# Nanobody mutations against a Phyllobacterium recombinase domain protein

The target was a resolvase/invertase-type recombinase catalytic domain-containing protein from Phyllobacterium.

Target sequence: MESILLMIAIDFHEQARREVERLATARTKLKAAGVECRLIDRRLTTAREIEWRLREELLRCPVRTTQDAATKAVHLRQALKHDETTSEASERSL

Starting nanobody, numbered sequentially: QVQLVESGGGLVQAGGSLRLSCAASGLTFYINAMAWFRRAPGKEREFVAAIFLRRGVTYYADSVKGRFTISRDHAKNTVSLQMNSLRPEDTAVYYCAALFLFPLEYIRNEGVYRYWGQGTRVTVSA

A model of the two together, with the target as the first chain:
């Protein structure tokens, strides 16, 4: 994969990850306010599936240089670290 | 889901110019690239141009390179194809297409595009 395509894939995955975070935060606020969450639960489920699919595609992307391998690894490590923080916060809200 | 609507087709003399537009609506958040394909009478649909919506990286068929320019309006979910120095062989129905997710490496292959417009006719008279 060319370096520019790797960067596009990283940008797209980061956008998808931020959408999961945005919807999860919004759901937490609605639940605390006693508002029904059915619609946002459906959107969150879809957003999580897409983030997971993009993560899997990114993991499988071949890289040609050491610099590209490092860039990919840094992005994935940061995504995993953020997932742990988001999951912990969501569990505490339950 | 995603709907694509082309506009700007018509009749033009050889050597003239025409600008096509494609407006995307619906769940556009997950669209990674948009492209133009064309089908001339009696021929198979062929790739014309594509743009990645992130970073603006563009690709062109050799037959249109230097004459056509694909661009995106960041304020709108609209992609345009500026067609200059038109020739009679550019006569075709032009289709807008949208790439959902992956793969990125096959952007010239019509099979990777999930969403398509109905097409807009371009006729270039001699």
């Amino acid at each position: 994969m060319e370096s520019i395509l790797l960067m596009i894939a990283i940008d797209f995955h980061e956008q998808a990850r931020r959408e999961v975070e945005r919807l999860a935060t919004a759901r937490t606020k609605l639940k605390a306010a006693g508002v029904e969450c059915r619609l946002i639960d459906r959107r969150l489920t879809t957003a999580r599936e897409i983030e997971w699919r993009l993560r899997e595609e990114l993991l499988r992307c071949p890289v040609r240089t050491t610099q590209d391998a490092a860039t990919k690894a840094v992005h994935l490590r940061q995504a995993l670290k953020h997932d742990e923080t988001t999951s912990e916060a969501s569990e505490r809200s339950l | 889901q995603v709907q694509l609507v082309e506009s700007g087709g018509g009749l033009v003399q050889a050597g003239g110019s025409l600008r096509l537009s494609c407006a995307a609506s619906g769940l556009t958040f997950y669209i990674n690239a948009m492209a133009w394909f064309r089908r001339a009478p009696g021929k198979e649909r062929e790739f014309v141009a594509a743009i990645f919506l992130r970073r603006g990286v563009t690709y062109y068929a050799d037959s249109v390179k230097g004459r056509f320019t694909i661009s995106r309006d960041h304020a709108k979910n609209t992609v345009s194809l500026q067609m200059n120095s038109l020739r009679p062989e550019d006569t075709a129905v032009y289709y807008c297409a949208a790439l959902f997710l992956f793969p990125l490496e096959y952007i010239r292959n019509e099979g990777v595009y999930r969403y398509w417009g109905q097409g807009t006719r371009v006729t270039v008279s001699a």

All structures were modeled, so every effect on binding is a prediction rather than a measurement.

## CDR3 and CDR2

The first candidate carried N109D in CDR3, and its predicted affinity decreased sharply. Binder Asn109 had made no lasting contact with the target, yet the aspartate variant could not be placed reliably. The mutation added a negative charge with little change in shape, but the contacts did not explain the loss.

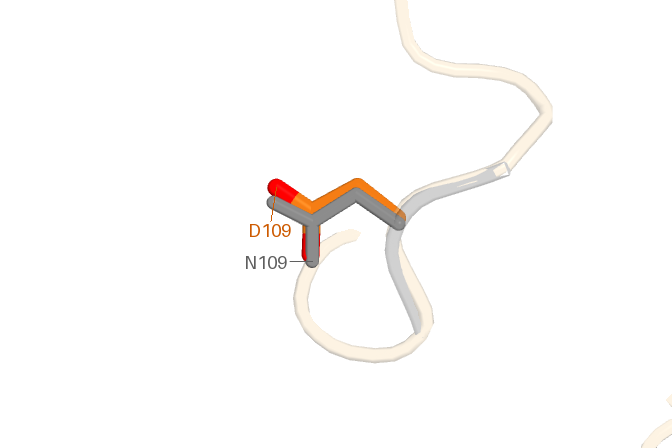
N109D overlaid on the parent pose, with the old side chain gray and the new one orange; target residues, blue elsewhere, are too distant to appear. Throughout, dashed lines are the polar contacts of just the one model drawn; the text goes by what most predictions agree on, which may be fewer bonds.

Combining F52Y in CDR2 with L101R and L104I in CDR3 gave a candidate that greatly underperformed the parent sequence in silico. Binder Phe52 had rested on target Leu5 and Ile8, Leu101 on target Phe12, Arg53 and Leu54, and Leu104 on target Ala9. No convincing complex emerged. An arginine among hydrophobic residues and near target Arg53 was a plausible liability, though it was not tested alone.

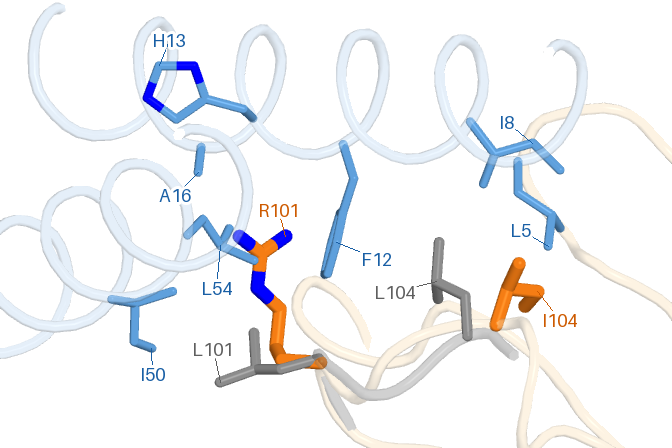
L101R and L104I overlaid on the parent pose, near target Leu5, Phe12 and Leu54.

With R54K and R55S in CDR2 and E105N in CDR3, predicted affinity decreased steeply. Binder Arg54 had lain against target Asp11 and Phe12 and hydrogen-bonded to Gln15. Binder Arg55 had covered target Met7 and Ile8 and formed a salt bridge with Asp11, while binder Glu105 touched target Met1. Serine cannot supply that bridge, which may partly explain why the variant's placement was uncertain.

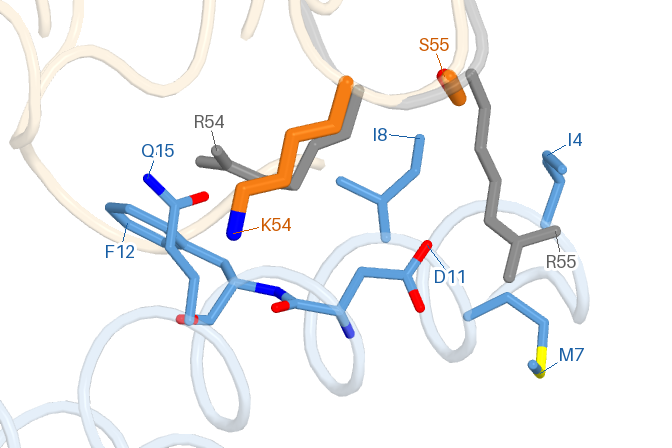
R54K and R55S overlaid on the parent pose, near target Met7, Asp11 and Gln15.

The CDR3 combination F100D, L101Y and E105R underperformed in silico by a wide margin. Binder Phe100 had only grazed target Ile50, whereas Leu101 had sat among target Phe12, Arg53 and Leu54, and Glu105 against target Met1. Without a dependable pose, the effect of the bulkier tyrosine could not be separated from the charge changes.

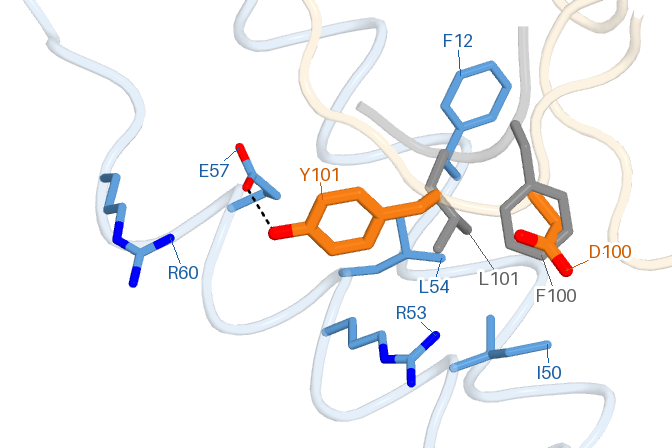
L101Y and F100D with target Phe12, Ile50, Arg53 and Leu54.

E105R alone also caused a large decrease in predicted affinity. The binder's glutamate had contacted target Met1, and the arginine variant found no clear binding mode. There had been no salt bridge to lose, so either the reversed charge or the longer side chain could have been responsible.

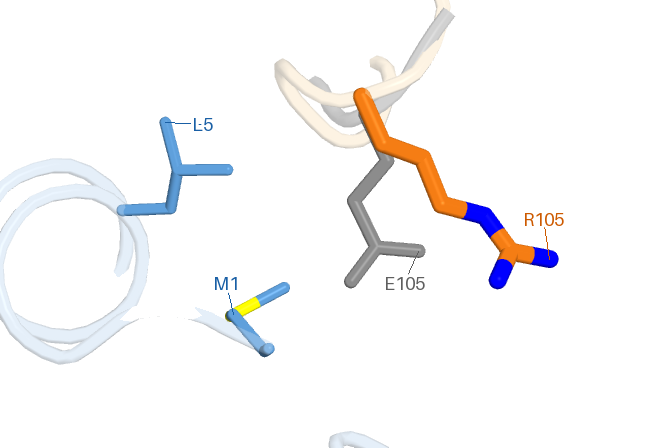
E105R overlaid on the parent pose, beside target Met1 and Leu5.

## CDR1 and CDR2 along the target's first helix

The single CDR2 mutation F52Y strongly underperformed the parent sequence in silico. Binder Phe52 had leaned on target Leu5 and Ile8, and adding a hydroxyl to its ring left the complex poorly defined. The old contacts offered no firm explanation for so large an effect.

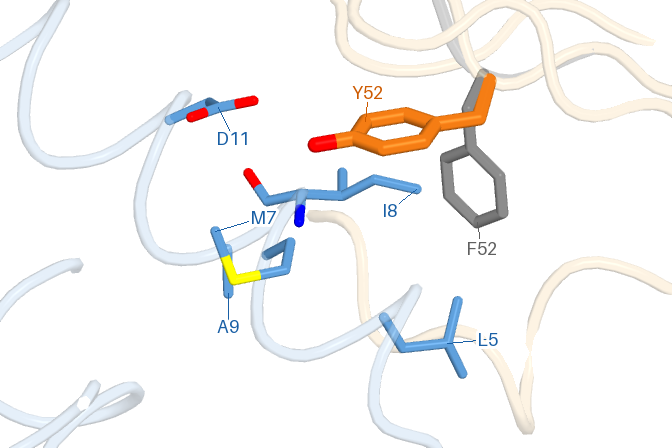
F52Y overlaid on the parent pose, near target Leu5, Ile8 and Ala9.

Predicted affinity decreased markedly with N32L in CDR1. Binder Asn32 had touched target Phe12. Leucine would ordinarily suit an aromatic neighbor, but this candidate had no reliable placement, a result that the local contact did not account for.

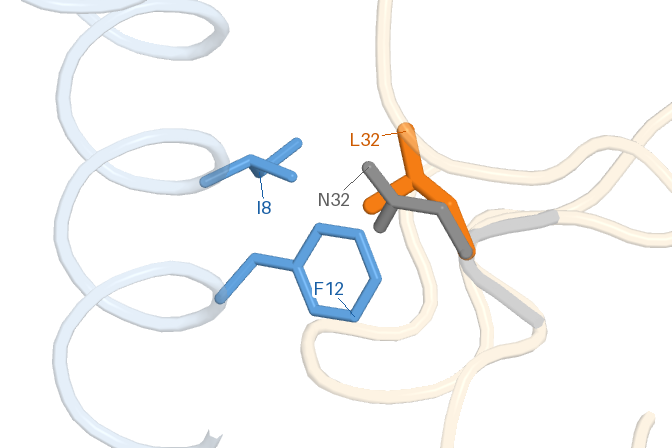
N32L overlaid on the parent pose, beside target Ile8 and Phe12.

A candidate joining F29I in CDR1 to E105R and V112A in CDR3 underperformed heavily in silico. Binder Phe29 had lain on target Gln15 and Glu19, and Glu105 on target Met1, while Val112 had no consistent partner. The new interface was unresolved. E105R had been damaging alone and might have sufficed here.

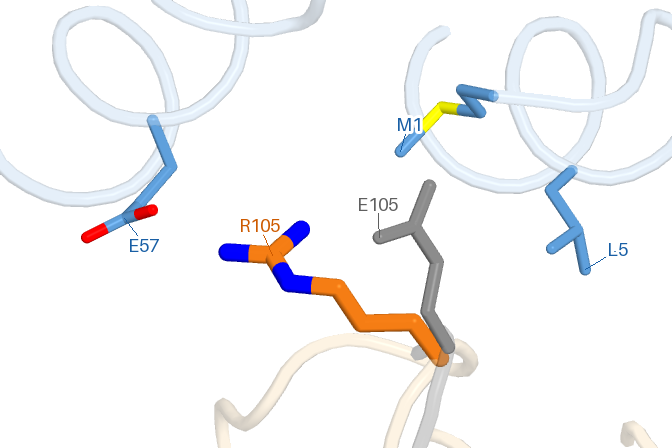
E105R overlaid on the parent pose, near target Met1, Leu5 and Glu57.

Y30T in CDR1, together with R54F and R55M in CDR2, greatly decreased predicted affinity. Binder Tyr30 had contacted target Ile50, and the arginines had bonded to target Gln15 and Asp11. Phenylalanine and methionine offer nonpolar surface but cannot replace those polar bonds, a possible reason that no credible pose appeared. The starting design remained the parent sequence.

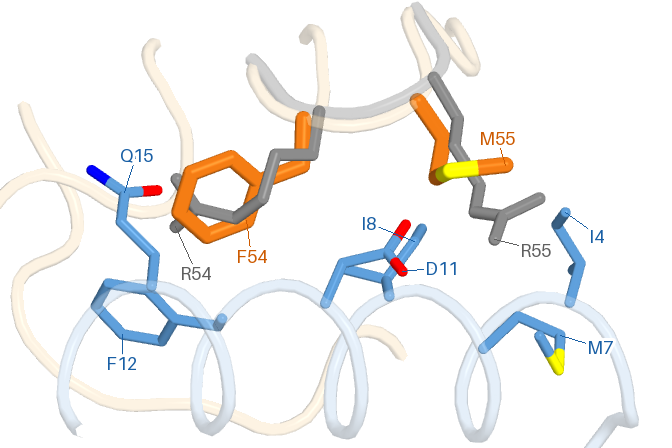
R54F and R55M overlaid on the parent pose, near target Asp11, Phe12 and Gln15.

With F29I alone, predicted affinity increased. The binder's phenylalanine had pressed against target Gln15 and Glu19; isoleucine kept the Glu19 contact and made a backbone hydrogen bond to Gln15. The smaller hydrophobic side chain may have let CDR1 settle more favorably against the helix. F29I was carried forward.

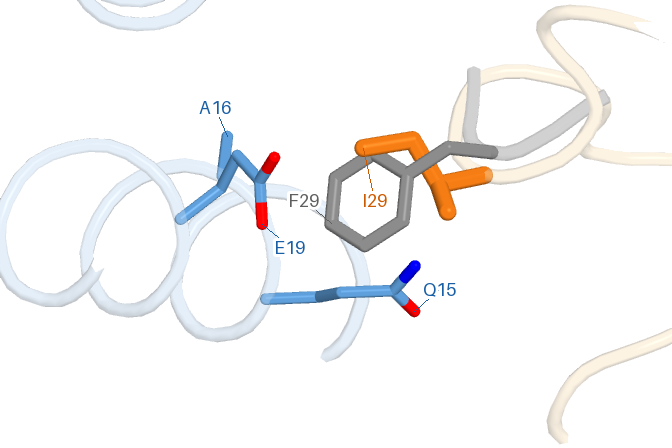
F29I with target Gln15, Ala16 and Glu19.

## The hydrophobic surface across the target's helices

R55S in CDR2 with L101F and L104F in CDR3 substantially underperformed the new parent sequence in silico. Binder Leu101 had contacted target Phe12 and Leu54, and Leu104 target Ala9. The candidate enlarged both while removing the arginine that paired with target Asp11, and its orientation was uncertain. Crowding or the missing salt bridge could have contributed.

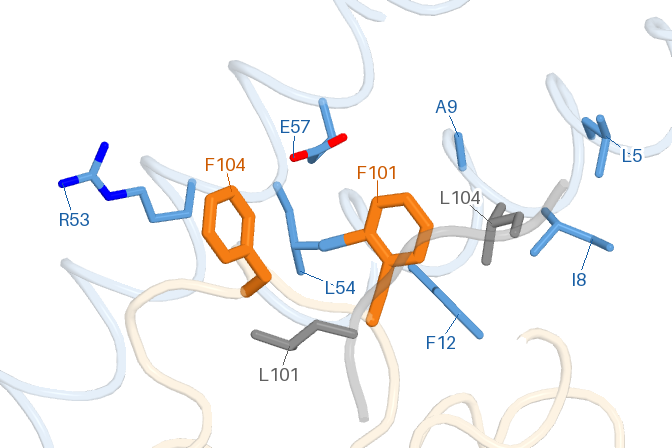
L101F and L104F with target Ala9, Phe12, Leu54 and Glu57.

N32L in CDR1, F52Y in CDR2 and R114K in CDR3 together increased predicted affinity sharply, and all entered the parent sequence. Binder Leu32 still met target Phe12, Tyr52 still met target Leu5 and Ile8, and Lys114, like the arginine before it, had no persistent target contact. Elsewhere, binder Leu104 gained target Met1, and binder Leu101 lost target Phe12.

These modest shifts did not explain the size of the gain. N32L and F52Y had each been harmful alone in the starting design, so their effects apparently depended on each other, on R114K or on the inherited F29I.

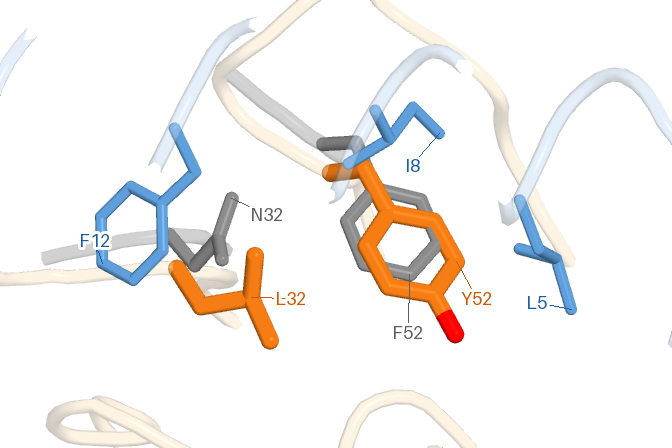
F52Y and N32L with target Leu5, Ile8 and Phe12.

The CDR3 mutation L104F, on its own, outperformed the parent sequence in silico and was kept. The binder's leucine had touched target Met1, Leu5 and Ala9. Phenylalanine gave up Leu5 but additionally reached target Leu54, Glu57, Leu58 and Cys61, so the larger ring probably helped by spanning both helices. Binder Glu105 picked up target Met1 and Leu5, while binder Arg54 lost its contact with target Asp11.

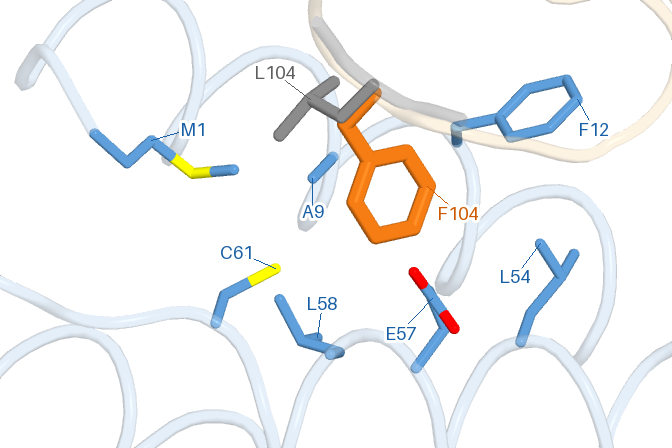
L104F with target Met1, Ala9, Leu54, Leu58 and Cys61.

V57D in CDR2 brought a steep decrease in predicted affinity. Binder Val57 had nestled against target Ile4 and Ile8, and the variant yielded no trustworthy complex. A carboxylate was probably costly to bury against side chains that offer it neither a countercharge nor a hydrogen bond.

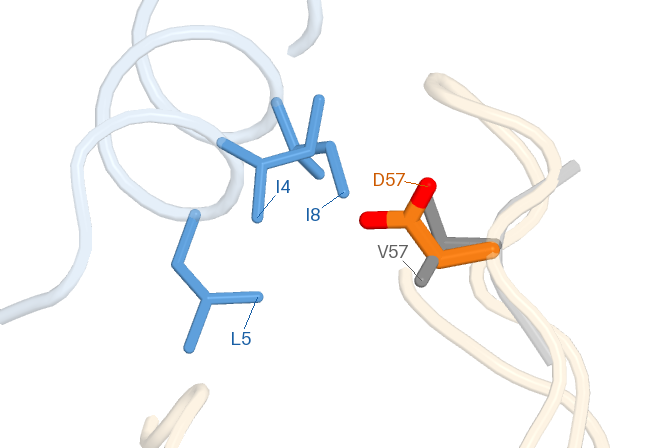
V57D overlaid on the parent pose, near target Ile4, Leu5 and Ile8.

## CDR1 and its neighbors

The I29N candidate underperformed the parent sequence considerably in silico. Binder Asn29 preserved the backbone hydrogen bond to target Gln15 but lost isoleucine's packing against target Glu19. In CDR3, Phe102 also lost target Arg53, and Phe104 lost target Leu58 and Cys61. This suggested that nonpolar bulk at position 29 helped seat the wider interface.

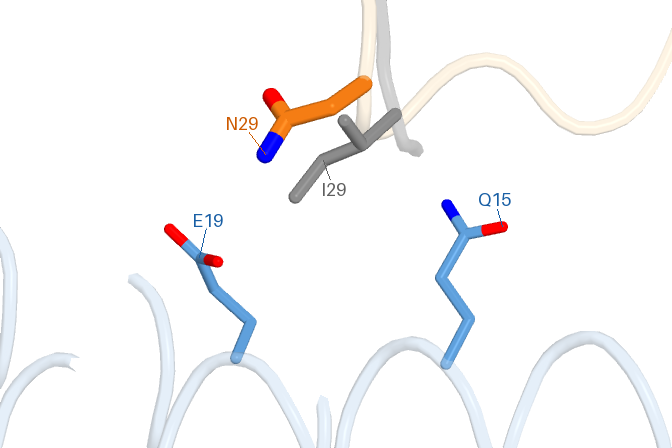
I29N with target Gln15 and Glu19.

Predicted affinity decreased greatly when Y30V, V57I and L101V were combined, one in each CDR. Binder Tyr30 had linked target Ala16 and Ile50, Val57 had covered target Ile4 and Ile8, and Leu101 had met target Ile50 and Leu54. No well-defined pose remained. The shorter valines may have lacked reach, or isoleucine may have crowded its site.

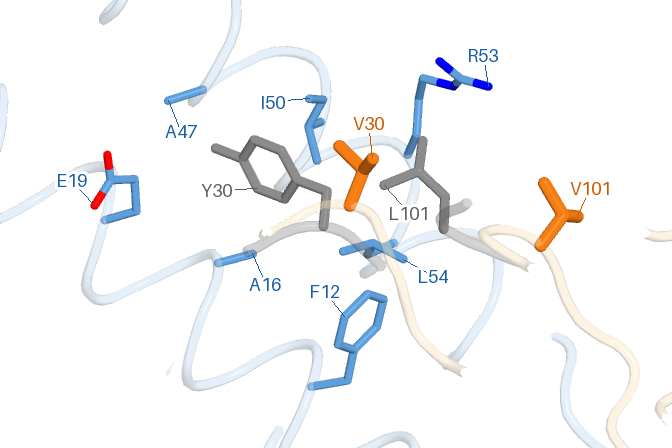
Y30V and L101V overlaid on the parent pose, near target Ala16, Ile50 and Leu54.

L32Q in CDR1 underperformed in silico by a large margin. Glutamine touched target Phe12 as leucine had, but binder Leu101 and Phe104 both lost target Leu54, and binder Glu105 lost target Met1. The longer, polar side chain may have altered how CDR3 sat on the target.

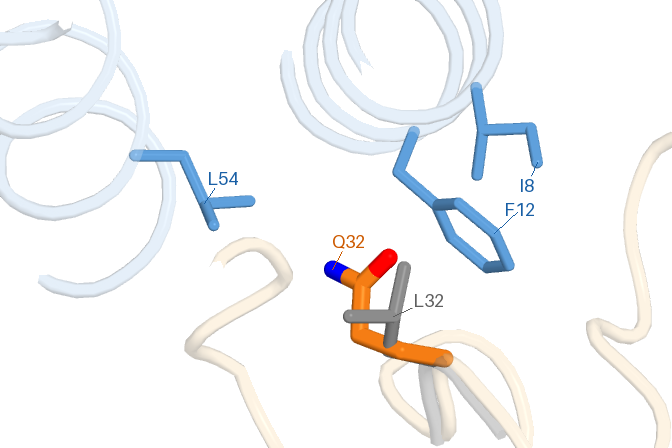
L32Q with target Ile8, Phe12 and Leu54.

## The whole interface

The best design was the candidate that added L104F to F29I, N32L, F52Y and R114K. It far outperformed the starting nanobody in silico, and its interface was predicted with confidence.

Final sequence: QVQLVESGGGLVQAGGSLRLSCAASGLTIYILAMAWFRRAPGKEREFVAAIYLRRGVTYYADSVKGRFTISRDHAKNTVSLQMNSLRPEDTAVYYCAALFLFPFEYIRNEGVYKYWGQGTRVTVSA

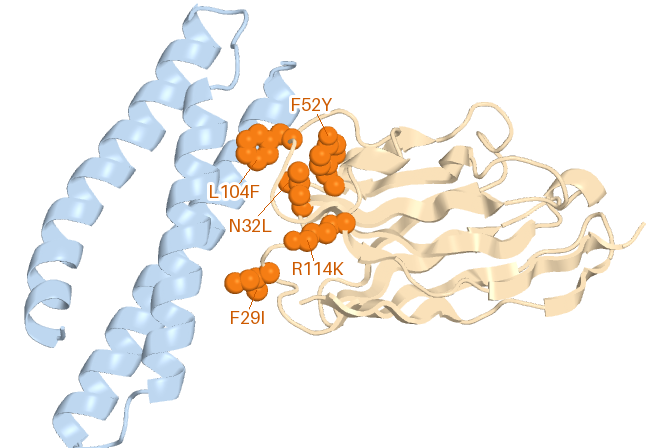
The final complex, with the target pale blue, the binder pale orange and side chains that differ from the start as orange spheres.

The predictions favored a binder that covered the hydrophobic faces of both target helices. Single mutations gave the clearest support to isoleucine at binder position 29, against target Glu19, and phenylalanine at 104, reaching from target Ala9 to Leu58. Binder Leu32 on target Phe12 and Tyr52 on target Leu5 and Ile8 were favored only together, in a sequence also carrying Ile29 and Lys114.

Binder Tyr30, Val57, Leu101 and Phe102 supplied further packing, with Glu105 beside target Met1 and Leu5. Binder Arg54 hydrogen-bonded to target Gln15, and Arg55 paired with target Asp11. The predictions favored keeping both arginines, Tyr30 and Leu101, although these were only ever replaced alongside other mutations.

The predictions argued against aspartate at binder position 57 or 109, arginine at 105, asparagine at 29 and glutamine at 32. Overall, they favored well-fitted hydrophobic side chains on the target's helices, with polar partners retained for its Asp11 and Gln15.